Mutations in a nanobody against a Shewanella ABM domain-containing protein

A helical phenylalanine is the most distinctive residue of this site on an ABM domain-containing protein from Shewanella, its ring lying among the hydrophobic side chains of helices and strands. The binder is a nanobody, numbered sequentially along its chain, as is the target. None of these binders has been made or assayed, and all structures and outcomes are predictions.

Target sequence: MGQLWINAGLVTEAGLDTDEVRLALHTLAASTVKEAGCIKFEVLQHQDNPSRFTLWEHWVSSDALSAHFEAEHTLAYLARNLTKVTYIENLTMVTNEEK

Starting nanobody: QVQLQESGGGLVQAGGSLKLSCTASGLLFYILLEGWFRQIARKKREFVASIRRIGGSTNYLDSVKGRFIISRDDAKNTLYLQMNSLKPEDTAVYYCAATYSFSFTTDEEAYQYWGQGTQVTVSS

Here is the predicted structure of the unmutated complex.
């Protein structure tokens, strides 16, 4: 029902230039943060394996995340086949109080 | 994360029909391609059909094209396989599968999530 916290792992597809993928992900993030339902969309590159990336996402609702996957900038990125998803985690903010 | 559960298998005479269902739960938004595979005896699982969650485009194994129809009900998070004009050679355990991949793939290793399978037996 409420907001979504997402952590996603990506890996560069075999044979592709990691620098090209990094730039493409930067562009995706720049467009994604303008979506009305996007609270946070950050791309981090792994120091110990630069071909790997972690997405750190926060969305106002499940509908917002669904709209993201229908957005032109998202579909354009996906169609390039630059990365493979290795994991997706749905997360809850740690607080000093239960909900 | 994602759980898949098949139902609808059974015994049917050749020429008959069955409709398989696969209900999905968990974090589904990143699942972009869903499909059906089947396993005959002790062989590798064989691709049967797939559908993209966005746009609904489909891909079929040639031997089932025209006889099998894959579809989704988005509201119920349920994947279907309508199997018509069934033949004894269609006898198999049918598995639903899901992947984060946007591109069509028939490779079972590309699918991250699997159901437990449902038996379809077509008698002559």
């Amino acid at each position: 029902m409420g907001q979504l916290w997402i952590n996603a792992g990506l890996v560069t597809e075999a044979g592709l230039d990691t620098d090209e993928v990094r730039l493409a992900l930067h562009t995706l993030a720049a467009s994604t943060v303008k979506e009305a339902g996007c609270i946070k969309f950050e791309v981090l590159q792994h120091q110990d394996n630069p071909s790997r990336f972690t997405l750190w996402e926060h969305w106002v609702s499940s509908d917002a995340l669904s709209a993201h996957f229908e957005a032109e900038h998202t579909l354009a990125y996906l169609a390039r086949n630059l990365t493979k998803v290795t994991y997706i985690e749905n997360l809850t903010m740690v607080t000093n109080e239960e909900k | 994360q994602v759980q898949l559960q098949e139902s609808g298998g059974g015994l049917v005479q050749a020429g008959g029909s069955l409709k398989l269902s696969c209900t999905a739960s968990g974090l589904l938004f990143y699942i972009l391609l869903e499909g059906w595979f089947r396993q005959i005896a002790r062989k590798k699982r064989e691709f049967v059909a797939s559908i993209r969650r966005i746009g609904g485009s489909t891909n079929y194994l040639d031997s089932v094209k025209g006889r099998f129809i894959i579809s989704r009900d988005d509201a119920k998070n349920t994947l279907y396989l309508q199997m018509n004009s069934l033949k004894p050679e269609d006898t198999a355990v049918y598995y639903c599968a899901a992947t984060y991949s946007f591109s069509f793939t028939t490779d079972e290793e590309a699918y991250q999530y699997w159901g437990q399978g449902t038996q379809v037996t077509v008698s002559s």

That phenylalanine is the target's Phe69, and the binder's CDR1 initially meets it with Tyr30 and Leu32. Tyr30 also hydrogen-bonds to target Glu57. From CDR2, Ile54 touches target Leu75. In CDR3, Tyr100 rests on the target's strand residues Val85 and Ile88, and Phe102 on its helical Leu78 and Ala79. Each mutant is made from, and compared with, the best nanobody so far, called the working design.

With proline in place of Phe29 in CDR1 and proline in place of Glu108 in CDR3, the first mutant scores above the starting design. Pro29 keeps target Leu65 and exchanges Ser62 for Ser66, while position 108 has no steady contact before or after. Proline restricts the backbone and may steady either loop, but the two effects cannot be separated. Both mutations enter the working design.

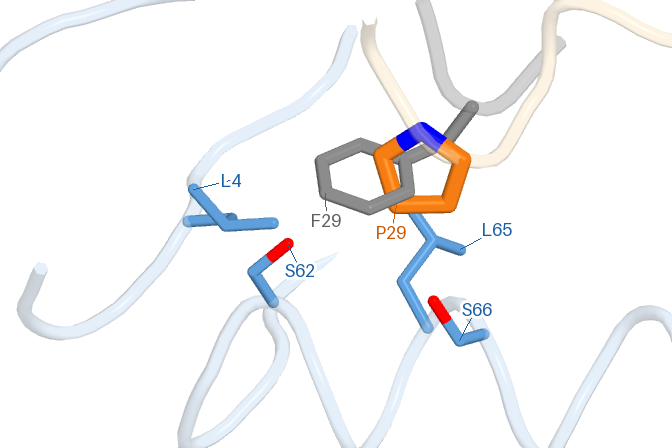
Proline in place of Phe29 near target Ser62, Leu65 and Ser66, with the old side chain gray, the new one orange and target residues blue. Each close-up shows one of several predicted models, with close polar atoms joined by dashes; a bond that most other predictions lack is treated as absent in the text.

Phenylalanine in place of Leu32, with arginine in place of Tyr100, scores far below the working design. No reliable pose is found. Leu32 had touched target Phe69, and Tyr100 had covered target Val85, Tyr87 and Ile88. Extra bulk at the first spot or charge on the hydrophobic strand could each be responsible.

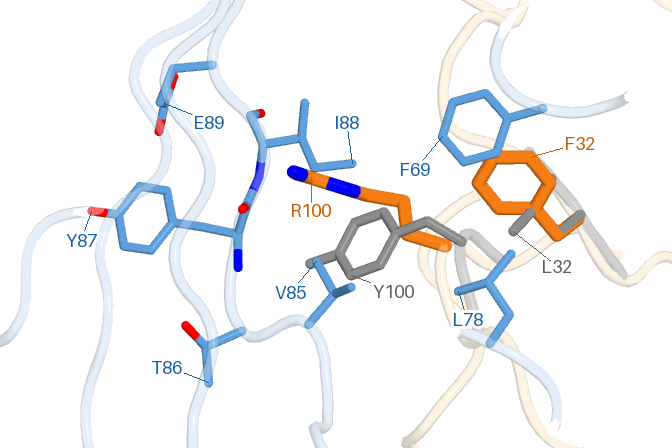
Phenylalanine in place of Leu32 and arginine in place of Tyr100, laid onto the earlier pose near target Phe69, Val85 and Ile88.

A mutant carrying arginine in place of Tyr30 and phenylalanine in place of Leu32 falls far below the working design. Its placement is uncertain. Tyr30 had lain against target Ile6, Leu65, Phe69 and Ile88, hydrogen-bonding to Asn90. These greasy surroundings probably suit arginine poorly, though the mutation at 32 may suffice to explain the loss.

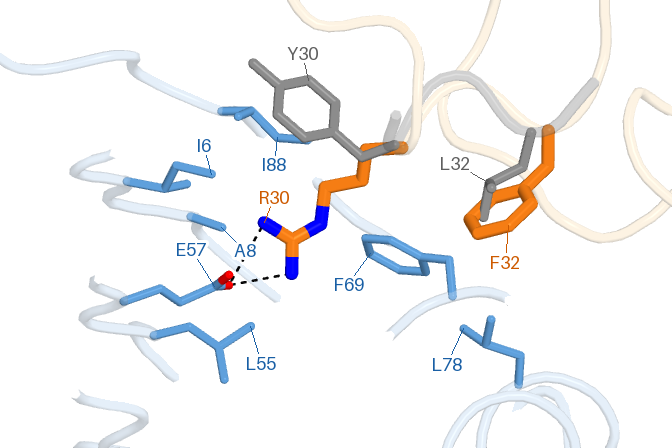
Arginine in place of Tyr30 and phenylalanine in place of Leu32, with target Ile6, Glu57, Phe69 and Ile88.

Tryptophan in place of Tyr30 and asparagine in place of Tyr100 together score far below the working design. The model cannot place this nanobody with confidence. Tryptophan may be too large for the space beside target Phe69, and small, polar asparagine may leave target Val85 and Ile88 uncovered.

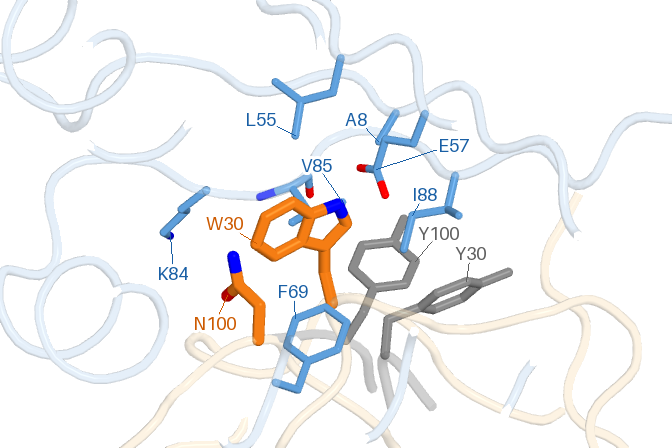
Tryptophan in place of Tyr30 and asparagine in place of Tyr100, with target Glu57, Phe69, Val85 and Ile88.

With valine in place of Pro29 and valine in place of Tyr100, the mutant scores below the working design. Val29 keeps proline's contacts with target Leu65 and Ser66. Val100 retains target Val85 but no longer reaches Tyr87 or Ile88, suggesting that it is too short, although losing proline may also matter.

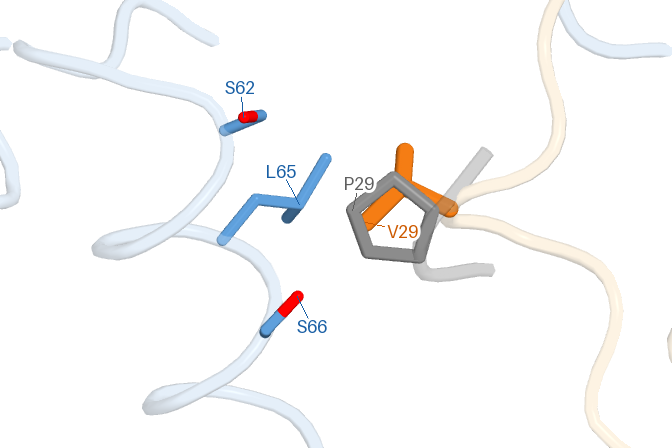
Valine in place of Pro29, with target Ser62, Leu65 and Ser66.

Tryptophan in place of Tyr100 scores far above the working design. The new ring keeps target Val85, Tyr87 and Ile88 and adds Thr86, while binder Leu27 regains a contact with target Ile6. The broad indole probably covers the strand more completely than tyrosine can. This single mutation is carried forward.

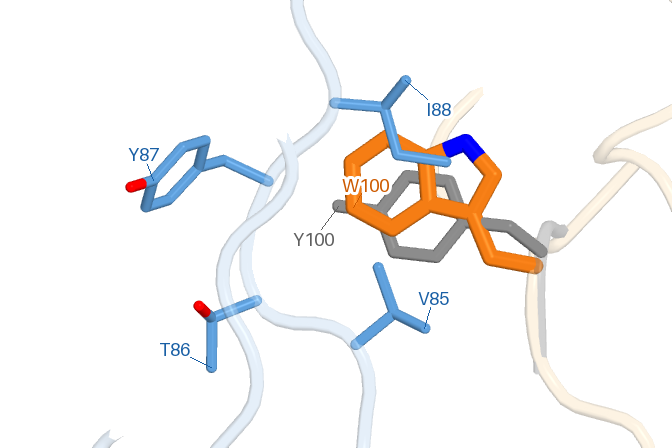
Tryptophan in place of Tyr100, with target Val85, Thr86, Tyr87 and Ile88.

Serine in place of Leu27, combined with lysine in place of Pro29, puts the mutant far below the working design. No dependable complex emerges. Leu27 had touched target Ile6, and Pro29 target Leu65 and Ser66, so both mutations put polar groups where nonpolar ones sat, and either could be at fault.

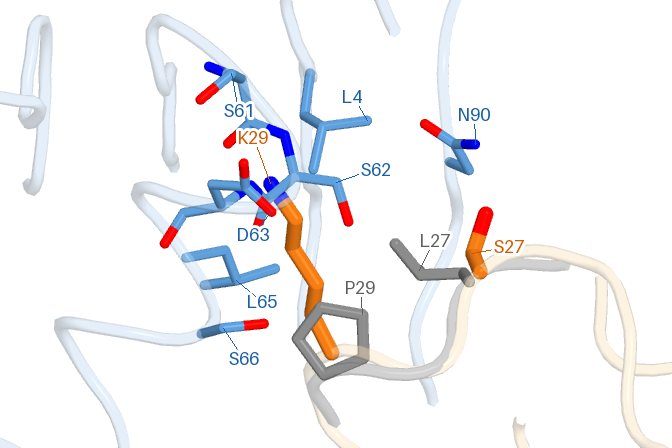
Serine in place of Leu27 and lysine in place of Pro29, laid onto the earlier pose near target Leu65, Ser66 and Asn90.

A mutant with leucine in place of both Pro29 and Tyr30 scores far below the working design. Leu29 leaves target Leu65 and Ser66 for Ser62. Leu30 keeps target Phe69 and Ile88 but loses Ile6, Leu65 and the hydrogen bond that tyrosine was making to Glu57. Hydrophobicity alone appears insufficient for this pair of positions.

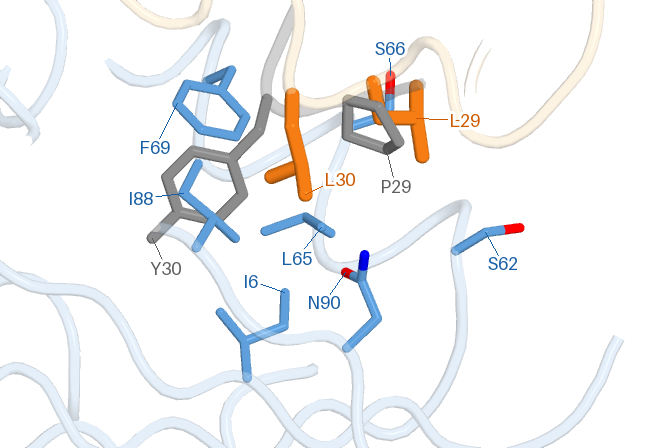
Leucine in place of Pro29 and of Tyr30, with target Ser62, Leu65, Phe69 and Ile88.

When leucine in place of Pro29 accompanies aspartate in place of Ser103, the score is far below that of the working design. Leu29 keeps target Leu65 and Ser66 and adds Ser62, and Asp103 in CDR3 preserves the hydrogen bond to target Asn81. Binder Leu27 shifts from target Ile6 to Asn90. These contacts do not explain so large a drop; lost rigidity or the new charge might.

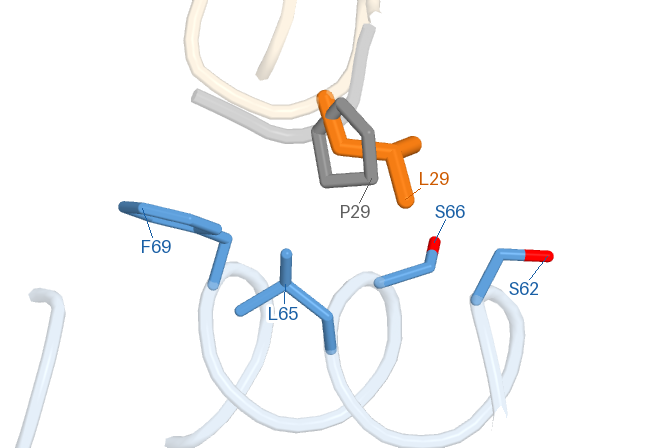
Leucine in place of Pro29, with target Ser62, Leu65, Ser66 and Phe69.

Leucine in place of Ile54, with phenylalanine in place of Trp100, scores far below the working design. Leu54 moves from target Leu75 to Phe69, and Phe100 loses target Thr86. Binder Tyr30 also loses target Leu65 and its hydrogen bond to Glu57. The smaller ring is a plausible cause, though its effect is not isolated.

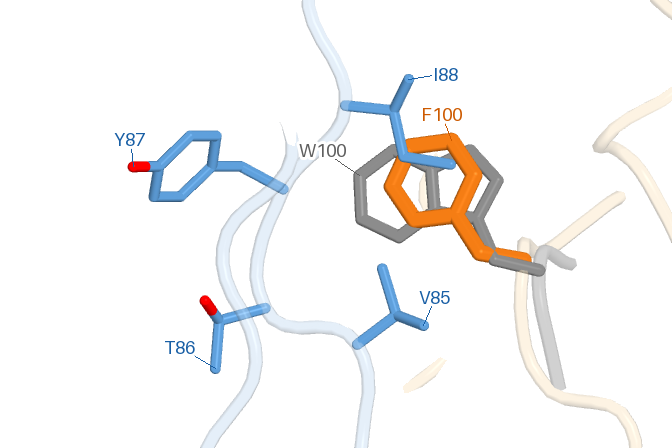
Phenylalanine in place of Trp100, with target Val85, Thr86, Tyr87 and Ile88.

Isoleucine in place of Leu32 leaves the mutant far below the working design. It has no trustworthy pose, although the two side chains are isomers. Branching next to the backbone may spoil the fit against target Phe69 or reshape CDR1. This sensitivity makes position 32 a suspect in the earlier phenylalanine mutants too.

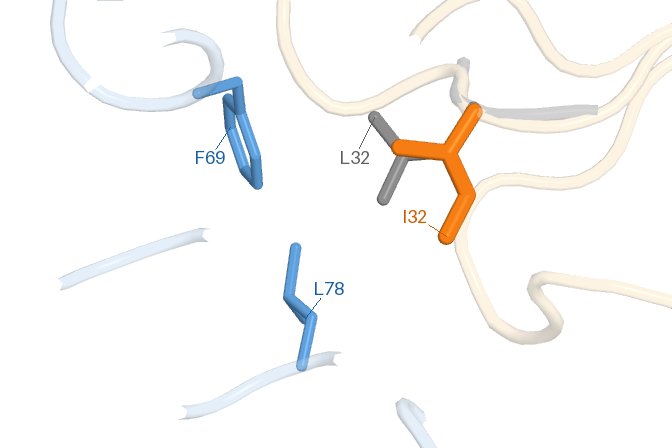
Isoleucine in place of Leu32, laid onto the earlier pose beside target Phe69 and Leu78.

With histidine in place of Arg53 and aspartate in place of Phe102, the mutant scores far below the working design. Its binding mode is unresolved. Arg53 in CDR2 had only grazed target Phe69, whereas Phe102 had rested on target Leu75 and Leu78. A carboxylate against those leucines seems the likelier problem, but histidine may contribute.

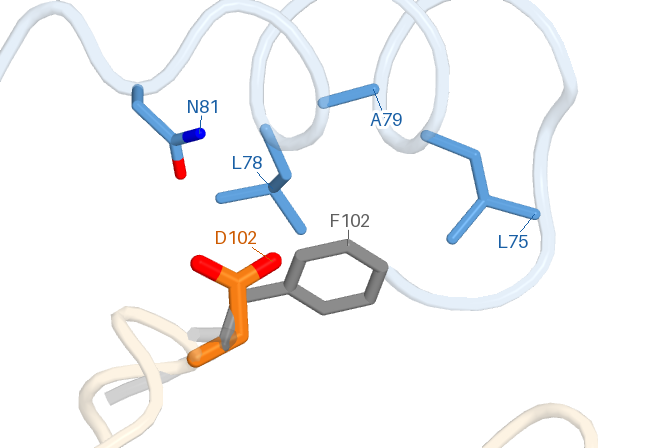
Aspartate in place of Phe102, laid onto the earlier pose near target Leu75, Leu78 and Ala79.

Methionine in place of Glu34 in CDR1 and serine in place of Thr99 in CDR3 together score above the working design. Neither position steadily touches the target, before or after. Binder Arg53 gains a salt bridge to target Glu70, while Tyr30 loses target Ile6. The benefit may be indirect, through the way the loops sit, and cannot be assigned to either mutation. Both are kept.

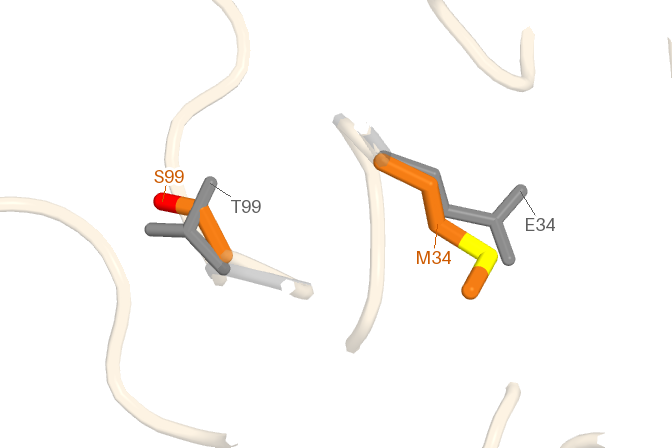
Methionine in place of Glu34 and serine in place of Thr99, with no target residue close enough to be drawn.

Serine in place of Pro29, paired with valine in place of Leu33, scores far below the working design. Ser29 keeps target Leu65 and Ser66 and even adds hydrogen bonds to Ser66 and the backbone of Ser62. Position 33 still makes no steady contact. The new bonds may be outweighed by a looser CDR1 or altered packing within the nanobody.

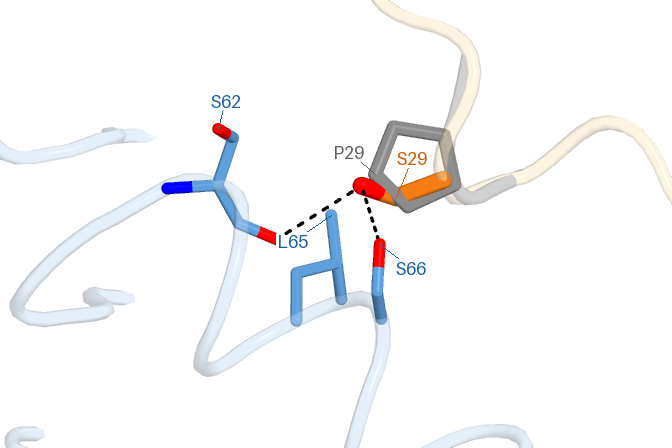
Serine in place of Pro29, with target Ser62, Leu65 and Ser66.

A mutant with leucine in place of Phe102 scores below the working design. Phenylalanine had spanned target Leu75, Leu78 and Ala79, whereas leucine only brushes Leu78. This helical patch seems to need the reach and flat face of a ring.

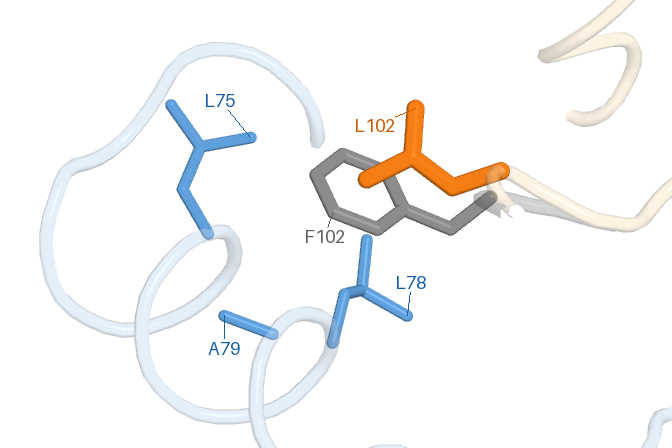
Leucine in place of Phe102, with target Leu75, Leu78 and Ala79.

Phenylalanine in place of Ile54, with alanine in place of Ser103, comes in below the working design. Phe54 keeps target Leu75 and adds Phe69 and Glu70, but binder Arg53 loses its salt bridge to Glu70, perhaps crowded out by the ring. Ala103 also gives up serine's faint contact with target Asn81, so the cause remains ambiguous.

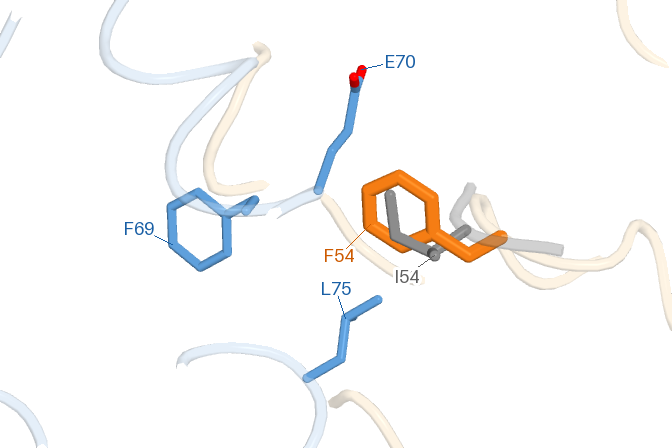
Phenylalanine in place of Ile54, with target Phe69, Glu70 and Leu75.

Methionine in place of Trp100 scores far below the working design. It retains target Val85 and Ile88 but loses Thr86 and Tyr87. A slender, flexible chain apparently cannot cover the strand as the indole does.

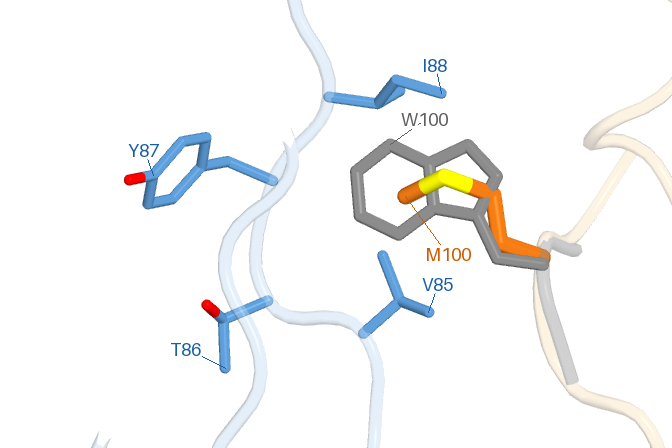
Methionine in place of Trp100, with target Val85, Thr86, Tyr87 and Ile88.

The best design overall carries Pro29, Met34, Ser99, Trp100 and Pro108. It scores far above the starting nanobody, and its interface is predicted with confidence.

Final nanobody: QVQLQESGGGLVQAGGSLKLSCTASGLLPYILLMGWFRQIARKKREFVASIRRIGGSTNYLDSVKGRFIISRDDAKNTLYLQMNSLKPEDTAVYYCAASWSFSFTTDPEAYQYWGQGTQVTVSS

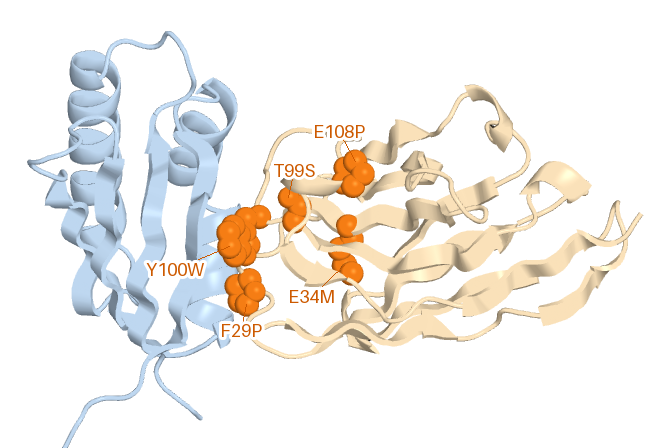
The whole final complex, with the target pale blue, the binder pale orange and side chains that differ from the start as orange spheres.

The predictions favor a binder that covers this largely hydrophobic site with closely fitted side chains. The clearest preferences, each supported by single mutations, are tryptophan at 100 along the target's Val85 to Ile88, phenylalanine at 102 on its Leu75, Leu78 and Ala79, and leucine at 32 against its Phe69. Paired mutations give weaker support to tyrosine at 30, whose ring meets target Leu65, Phe69 and Ile88 and which hydrogen-bonds to Glu57, and to proline at 29 beside target Leu65 and Ser66. At the margins, the favored design sets Leu27 on target Ile6, Ile54 on target Leu75 and Arg53 opposite target Glu70. The predictions argue against smaller side chains at 100 and 102, reshaping the side chain at 32 and, less certainly, placing charges on the hydrophobic patches. Added contacts or hydrogen bonds do not by themselves signal stronger predicted binding.